Side-chain changes in a helical minibinder against a Calothrix calcium-binding protein

The starting design was a helical minibinder of 81 residues, modelled against a calcium-binding protein from Calothrix, or possibly one domain of it.

Target sequence: MAVFNGSTGSDNLRGTQYADVFNSNGGNDFFYALGGNDNINGSSGKDYLDGGSGRDTINGNGGRDTLLGGSGNDIINGGSGNDLIYGGSGDDLINGNGGNDKIWAGDGNDTINTGSGNDVINSGSGWDIVRLNGGRDVVVLDVGLGYDQIYNYQFGMTKFDVADPSNVRLALGQNQSVLIYDKGTNDLLATVYNPNVDLQKFASSLI

Starting sequence: DKNEVIKEIKEDIKNKKFTELGIKYLNKFIEVIEKYDKVTEELLKEALDVIFDFDDEPDPDFDALEVLIEHMAKLARLFLQ

Structure prediction before any mutation:
Amino acid sequence: MAVFNGSTGSDNLRGTQYADVFNSNGGNDFFYALGGNDNINGSSGKDYLDGGSGRDTINGNGGRDTLLGGSGNDIINGGSGNDLIYGGSGDDLINGNGGNDKIWAGDGNDTINTGSGNDVINSGSGWDIVRLNGGRDVVVLDVGLGYDQIYNYQFGMTKFDVADPSNVRLALGQNQSVLIYDKGTNDLLATVYNPNVDLQKFASSLI
Amino acid sequence: DKNEVIKEIKEDIKNKKFTELGIKYLNKFIEVIEKYDKVTEELLKEALDVIFDFDDEPDPDFDALEVLIEHMAKLARLFLQ
Repeated sequence: MAVFNGSTGSDNLRGTQYADVFNSNGGNDFFYALGGNDNINGSSGKDYLDGGSGRDTINGNGGRDTLLGGSGNDIINGGSGNDLIYGGSGDDLINGNGGNDKIWAGDGNDTINTGSGNDVINSGSGWDIVRLNGGRDVVVLDVGLGYDQIYNYQFGMTKFDVADPSNVRLALGQNQSVLIYDKGTNDLLATVYNPNVDLQKFASSLI
Repeated sequence: DKNEVIKEIKEDIKNKKFTELGIKYLNKFIEVIEKYDKVTEELLKEALDVIFDFDDEPDPDFDALEVLIEHMAKLARLFLQ
């Protein structure tokens, strides 16, 4: 286990193939942890933090950060500020927390908690869980493998970005859900639980 | 090789549908990479600035922004090798 402490200025640091701890200490820093199960802590400033391979924990903390899990099952916490979060491959846990975040979860069965603020989420491929939590969130739905399970939809606030709203079919599902299908492929894009509105009203959430 | 990053982004421009704003920022990112002989700390700082400038636009192309982040990761790896 190596411990890396950045300076108050901008630093570029490379981890090891083993479990590492990185602390940014301010400035616009780059850290690439490589392999191992790493613990990466940003601070204020615009940081680039990359877990690499392994099961990593990445904390952006304050400032506008770019956070990448890499490969493996990662835990990524945006913190405060408007963060850019890329999960990568594996089954990732992503918390946007505060600010207006942009999240690309990637491949695998990911769990995303948007947090407060106006967030934009593409959960990617796989069977993903998206828990919306305040703000005017946009869930980007792409045709692909797997589908999203969407919780805490709020009528009038939550939007779904699809390539062509006229090429989307809505249906009622089990467990008080609305199903969003792509008409062209007949792929299920998402299941939205407990929207508490009829399909006509729900359709106004497609953008 | 940073030239491979440029090639991949140009191929994405050809093969994917991006907005005019998205293409503008993809090309700005390429221009930053072309400005330097090799991947340097200054290159990385400028490349990340392009990403954040794009993110500050009123209606950024979400797919183009994803492409930038993916290739930022590749540049960082080249620098740290």

The binder laid its third and fourth helices across a surface formed mostly by the target's strands. From helix 3, Leu44 and Leu48 rested on the target's Phe30, while Asp55 and Asp56 formed salt bridges with its Arg64. Helix 4 ran from Phe62, beside the target's Trp104, past the target's Tyr86 and Tyr48, to Leu80, beside its Arg14 and Tyr32.

All structures and binding outcomes described here were computed, and none was measured. Each design was made from, and compared with, the best one so far, called the template.

Design 1. Leu44 was changed to Tyr, Asp49 to Leu and Glu66 to Asp. Leu44 had lain on the target's Phe30 and Glu66 on its Trp104, while Asp49 had no stable contact. Predicted binding went down sharply. The complex could not be modelled reliably, so crowding by the tyrosine and the shorter reach of the aspartate remained only possible explanations.

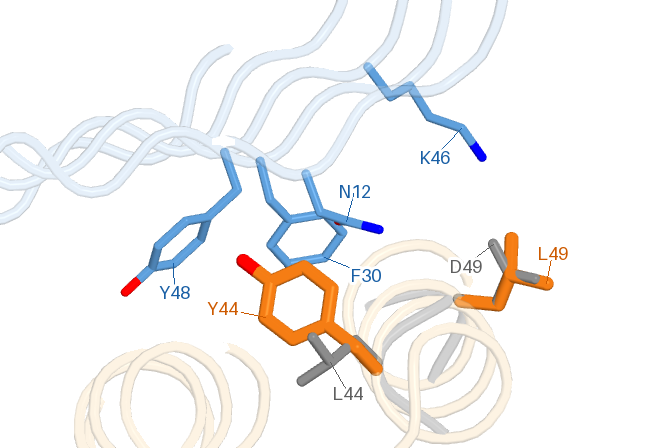
Leu44 to Tyr and Asp49 to Leu, overlaid on the earlier pose near the target's Phe30 and Lys46, with old side chains gray, new ones orange and target residues blue. Only one of the repeated predictions is pictured each time, with dashes for its possible hydrogen bonds; only those that persist from model to model count as bonds in the text.

Design 2. Leu48, which rested on the target's Phe30, became Met, and Asp55, which paired with its Arg64 and Lys102, became Gly. When introduced together, these changes were predicted to impair binding severely. No dependable pose emerged. Glycine cannot form those salt bridges and tends to destabilize helices, although the methionine may also have contributed.

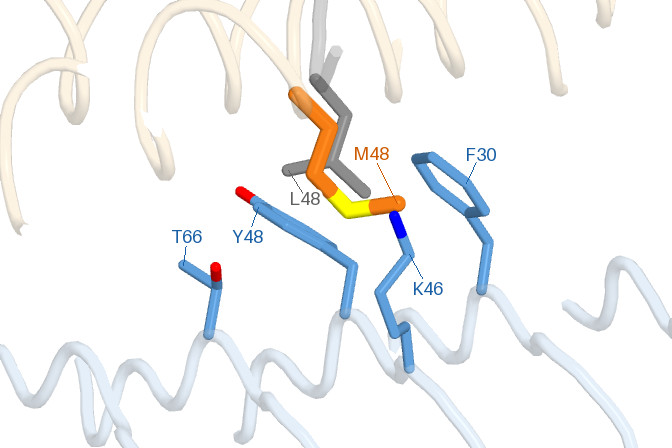
Leu48 to Met, with the target's Phe30, Lys46 and Tyr48.

Design 3. Phe62 was changed to Arg and Glu66 to Met. Both had touched the target's Trp104, and the phenylalanine also met its Lys102, Val120, Asn122 and Val140. In the presence of these changes, modelled binding appeared diminished. The binder's placement became uncertain, perhaps because a positive charge was ill suited to a largely nonpolar patch bordered by a lysine.

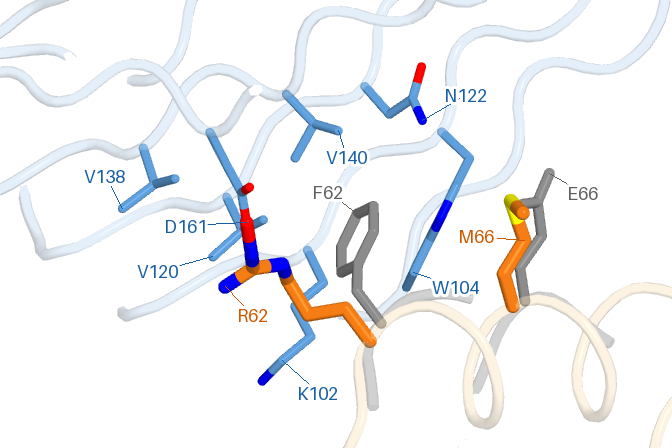
Phe62 to Arg and Glu66 to Met, with the target's Lys102, Trp104 and Val120.

Design 4. Ile69 became Ala, Ala73 became Pro and Arg77 became Lys. Ile69 had sat against the target's Leu84, Tyr86 and Trp104, Ala73 had grazed its Tyr48, Asp50 and Leu68, and Arg77 had no regular partner. Given these changes, the design was expected to fall far short of the template in binding. It had no convincing pose. Either the loss of isoleucine's hydrophobic bulk or a proline disrupting helix 4 could account for this.

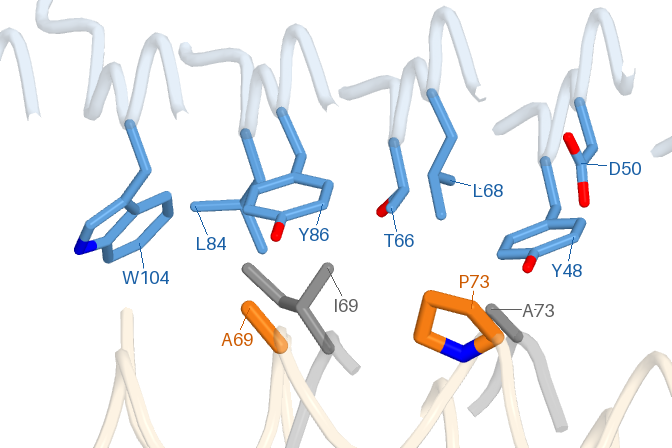
Ile69 to Ala and Ala73 to Pro, with the target's Tyr48, Leu84, Tyr86 and Trp104.

Design 5. Glu41, which lay against the target's Asn12 and hydrogen-bonded to it, was changed to Leu. The computed verdict on binding was neutral, and the template was retained. Leucine gave up the bond but touched both Asn12 and the target's Phe30, suggesting that the bond was dispensable or that the added packing offset its loss.

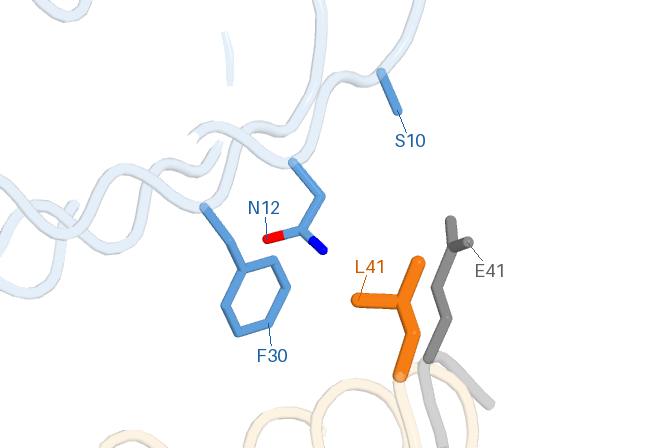
Glu41 to Leu, with the target's Asn12 and Phe30.

Design 6. Phe62 was changed to His and Leu65 to Phe. Both original residues had pressed against the target's Lys102 and Trp104. Predicted binding went down. No trustworthy pose was obtained. Histidine is aromatic but more polar than phenylalanine and may have suited the patch less well, or the larger ring at position 65 may have crowded it.

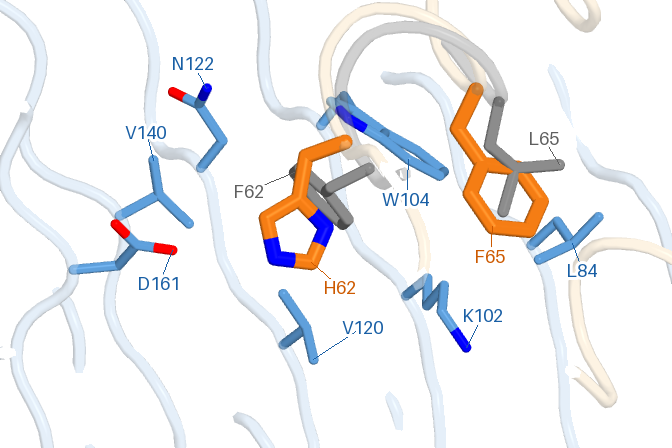
Phe62 to His and Leu65 to Phe, with the target's Leu84, Lys102 and Trp104.

Design 7. Asp55, the partner of the target's Arg64 and Lys102, was changed to Val. When introduced alone, this change was predicted to impair binding greatly. The model no longer settled on a clear pose. Together with design 2, this suggested that a carboxylate was needed between the two positive side chains, although valine, like glycine, also favors helices poorly.

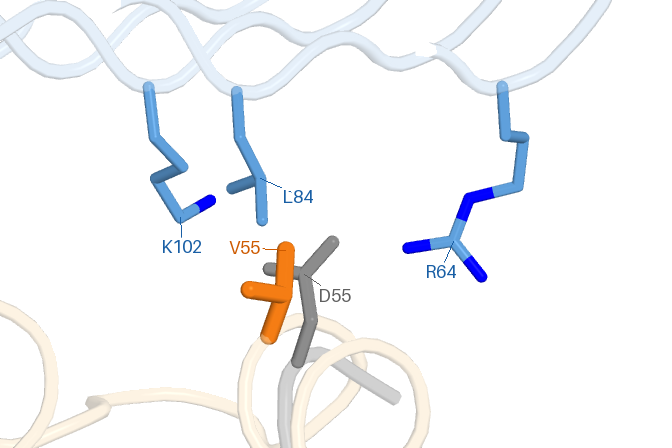
Asp55 to Val, with the target's Arg64, Leu84 and Lys102.

Design 8. Phe62 became Lys and Leu65 became Met, again altering two residues that covered the target's Lys102 and Trp104. With these changes present, modelled binding appeared weaker. The pose was unresolved. As with arginine, a positive charge at position 62 was a plausible cause, but its effect could not be separated from that of the methionine.

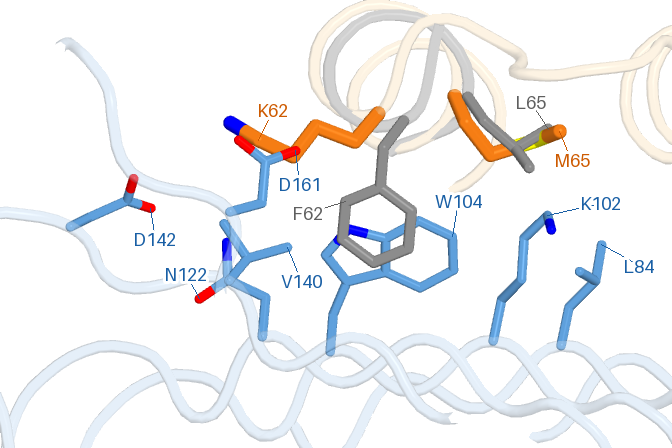
Phe62 to Lys and Leu65 to Met, with the target's Lys102, Trp104 and Val140.

Design 9. Phe52, which lay on the target's Lys46 and Arg64, was changed to Ile, and Glu70, which hydrogen-bonded to its Tyr86, to Asp. The design was expected to bind about as well as the template and was not carried forward. Ile52 retained only Lys46, Asp70 scarcely reached Tyr86, and the binder's Glu41 lost its bond to the target's Asn12. These interactions apparently contributed little in this setting.

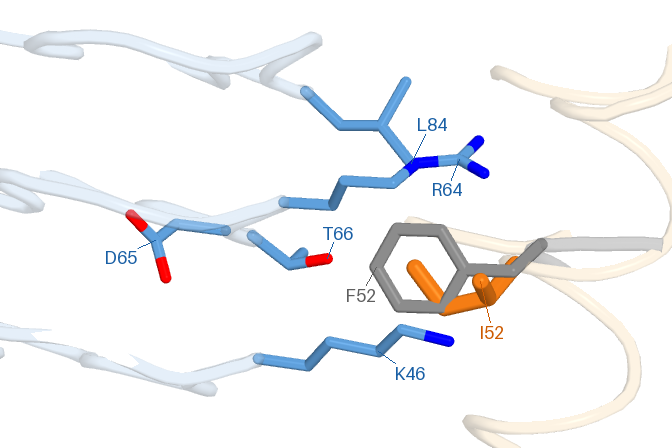
Phe52 to Ile, with the target's Lys46, Arg64 and Thr66.

Design 10. Phe62 was changed to Gln, Glu66 to Ser and Arg77 to Gln. The first two had flanked the target's Trp104, whereas Arg77 had made no persistent contact. The predicted effect on binding was strongly unfavorable. No reliable complex was modelled. Two smaller, polar side chains probably covered the tryptophan poorly, though no single change could be blamed.

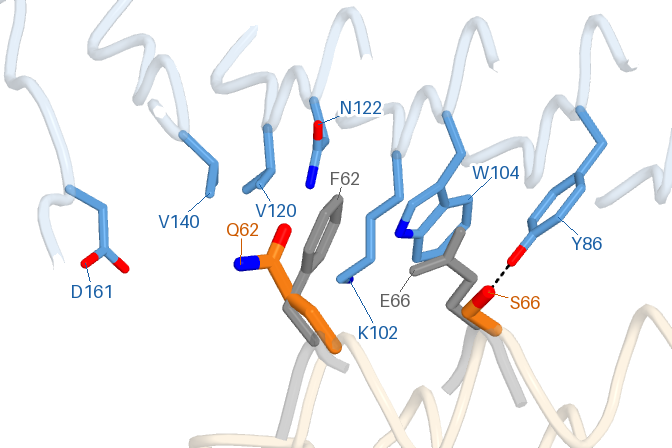
Phe62 to Gln and Glu66 to Ser, with the target's Tyr86, Trp104 and Val120.

Design 11. Leu44, on the target's Phe30, became Gln, and Pro60, a loop residue that brushed its Lys102, became Glu. Predicted binding stayed about level, so the template stood. Gln44 kept the Phe30 contact and hydrogen-bonded to the target's Tyr32, and Glu60 formed a salt bridge with Lys102, but the binder's Glu41 lost its bond to the target's Asn12. The new polar interactions may have been worth little more than the contacts with water they replaced.

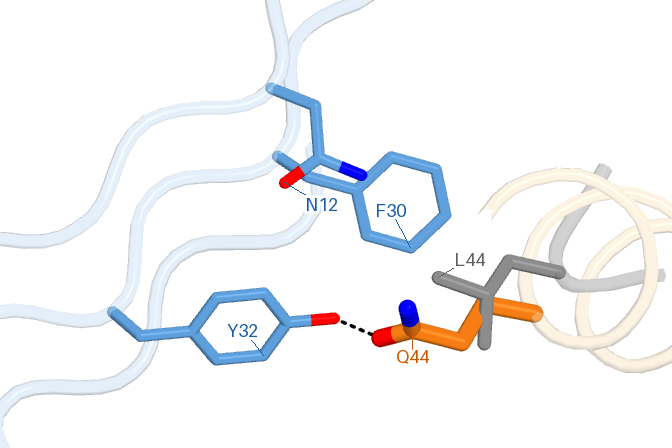
Leu44 to Gln, with the target's Asn12, Phe30 and Tyr32.

Design 12. Leu80, near the end of helix 4, was changed to Phe. It had touched the target's Arg14 and Tyr32, with a backbone hydrogen bond to Arg14. This change was predicted to improve binding, and the design became the template. Phe80 preserved those interactions and also reached the target's Asn12, Leu13 and Phe30, while the binder's Ala73 gained a backbone hydrogen bond to the target's Tyr48. The broad ring probably filled a partly aromatic site that leucine had covered incompletely.

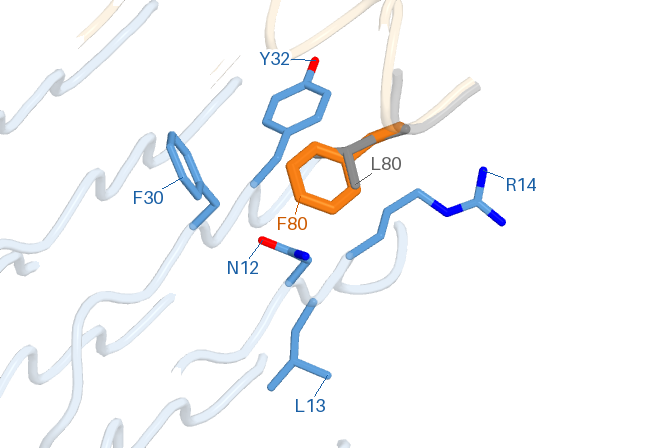
Leu80 to Phe, with the target's Asn12, Leu13, Arg14, Phe30 and Tyr32.

Design 13. Ile51, in marginal contact with the target's Leu84, became Gln, and Glu66, now lying on its Tyr86 and Trp104, became Val. In their presence, modelled binding appeared reduced. Yet Gln51 hydrogen-bonded to the target's Thr66, both it and the binder's Asp55 packed against Leu84, and Val66 still met both aromatic rings. The contacts did not explain the decline.

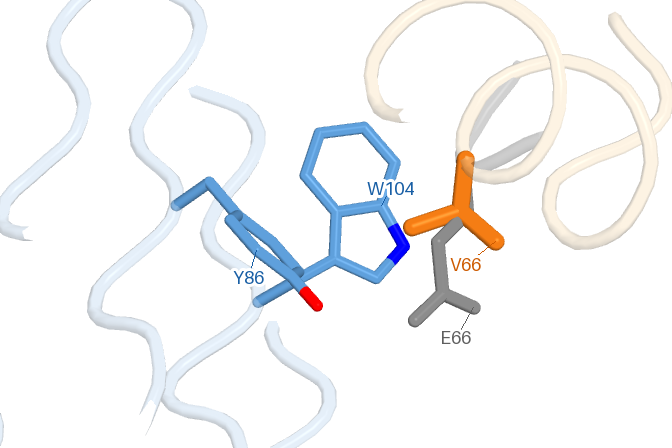
Glu66 to Val, with the target's Tyr86 and Trp104.

Design 14. Ala73, whose backbone hydrogen-bonded to the target's Tyr48, was changed to Tyr. Given this change, binding was expected to fall well below that of the template. Tyr73 reached the target's Leu68, but the backbone bond disappeared and the binder's Glu66 lost contact with the target's Tyr86. The bulky ring probably displaced helix 4 where it needed to lie close.

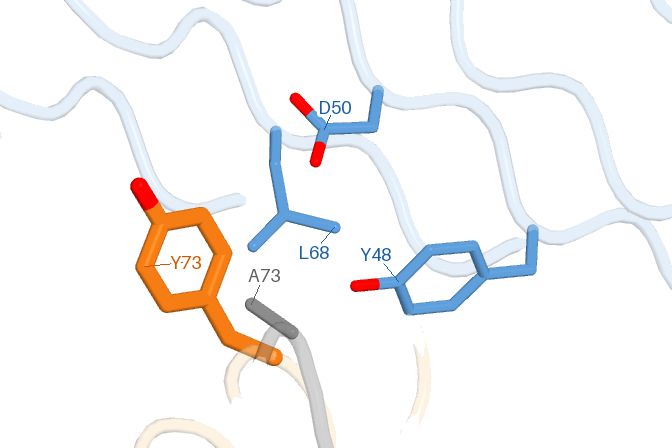
Ala73 to Tyr, with the target's Tyr48, Asp50 and Leu68.

Design 15. Val5 became Ile, Phe52 became Tyr and Phe62 became Met. Val5, in helix 1, had no lasting target contact; Phe52 had touched the target's Lys46, Arg64 and Leu84, and Phe62 the patch around its Trp104. The computed verdict on binding was favorable, and all three changes entered the template. Ile5 remained out of contact. Tyr52 left Lys46 but kept its other packing and formed hydrogen bonds with the target's Arg64 and Thr66, including their backbone. Met62 lay on the target's Lys102, Trp104 and Val120 and made a backbone hydrogen bond to Trp104. Unlike the earlier replacements there, methionine preserved nonpolar character, and tyrosine added a hydroxyl to an existing ring. Either may have helped, but neither was tested alone.

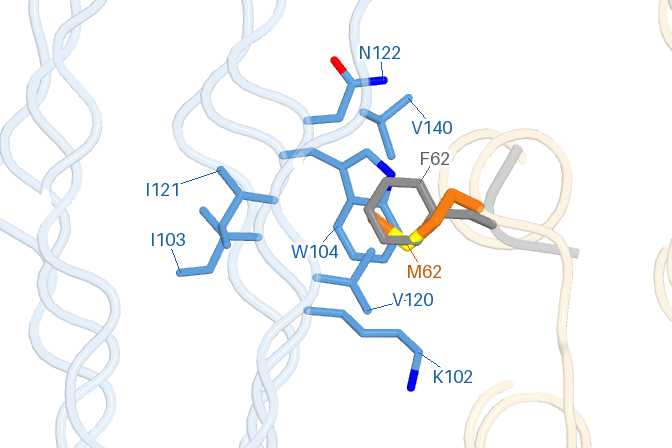
Phe62 to Met, with the target's Lys102, Trp104 and Val120.

Design 16. Glu8 and Leu65 were each changed to Met, and Ala76 to Val. Glu8 had no consistent target contact, Leu65 had touched the target's Lys102 and Trp104, and Ala76 its Tyr48. Predicted binding hardly moved, and the changes were not kept. Met8 found no partner, while Met65 added the target's Leu84 and Val76 its Phe30. Slightly wider hydrophobic contact was apparently not enough to bring a gain.

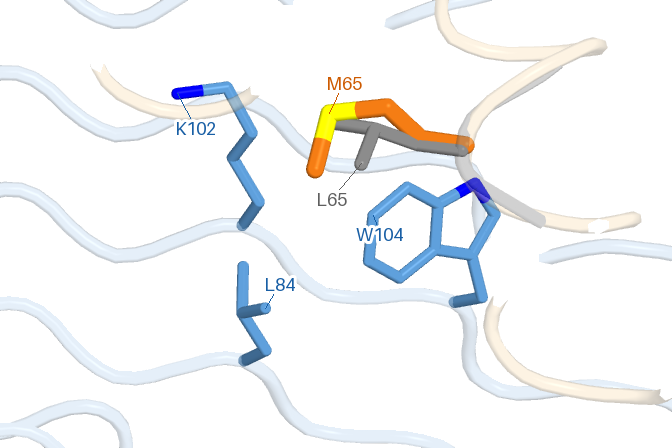
Leu65 to Met, with the target's Leu84, Lys102 and Trp104.

Design 17. Leu65, on the target's Lys102 and Trp104, was again changed to Met, this time with His71 to Arg at a position lacking regular target contact. When introduced together, these changes were predicted to improve binding, and both passed into the template. Met65 touched only Trp104, and Arg71 made no stable contact, so the interface offered no clear explanation. Since Met65 had also appeared in designs 8 and 16 without a net gain, its value remained uncertain.

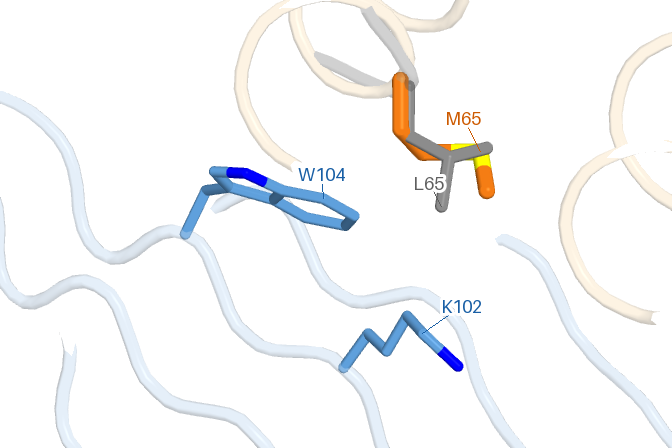
Leu65 to Met, with the target's Lys102 and Trp104.

Design 18. Leu44, resting on the target's Phe30, was changed to Arg. In its presence, modelled binding appeared essentially unaffected, and the template was kept. Arg44 still lay on Phe30 and hydrogen-bonded to the target's Asn12. The binder's Met72 gained contact with Phe30, while its Lys45 and Phe80 lost theirs. As with glutamine, a flexible polar side chain seemed able to stand in for leucine here.

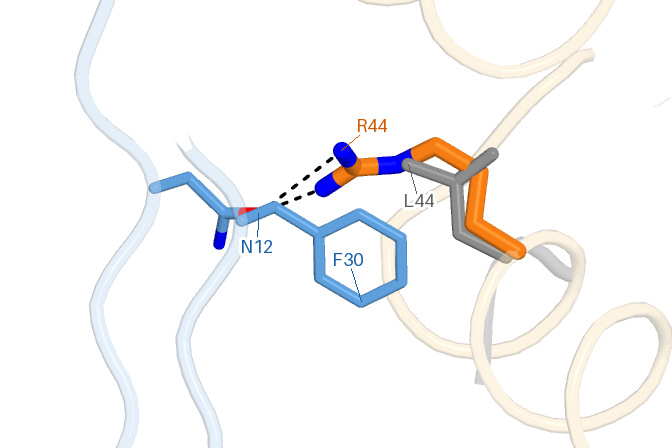
Leu44 to Arg, with the target's Asn12 and Phe30.

Design 17 was the best overall, with a confidently modelled interface and predicted binding far better than at the start. It carried Val5 to Ile, Phe52 to Tyr, Phe62 to Met, Leu65 to Met, His71 to Arg and Leu80 to Phe.

Final sequence: DKNEIIKEIKEDIKNKKFTELGIKYLNKFIEVIEKYDKVTEELLKEALDVIYDFDDEPDPDMDAMEVLIERMAKLARLFFQ

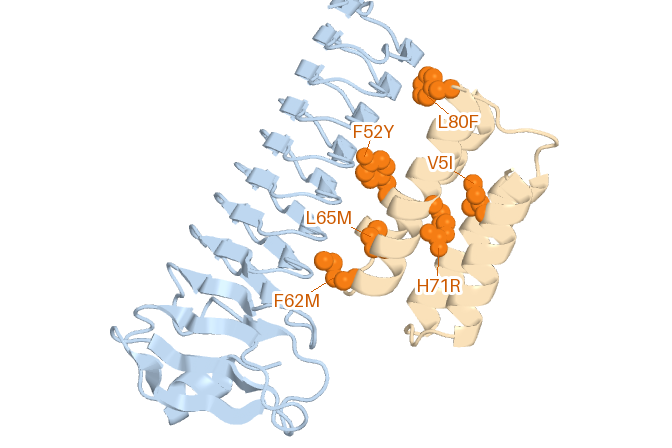
The whole final complex, with the target pale blue, the binder pale orange and side chains that differ from the start as orange spheres.

For this target, the predictions favored nonpolar cover for its aromatic residues, combined with acidic partners for its Arg64 and Lys102. The clearest evidence came from single changes in the binder, which supported Asp at 55, a small residue at 73 near the target's Tyr48, and Phe at 80 against its Arg14, Phe30 and Tyr32. Combined changes pointed, less certainly, to Met or Phe at binder position 62 and Met or Leu at 65 over the target's Trp104, Ile at 69 over its Leu84 and Tyr86, and Tyr at 52 beside its Arg64 and Thr66. Every design that replaced the binder's Glu66 fared worse, though each also carried other changes. Binder positions 41, 44, 60 and 70 were more tolerant. The predictions argued against removing the charge at 55, placing polar or positive side chains at 62, introducing bulk or proline at 73, and assuming that an extra contact must strengthen binding.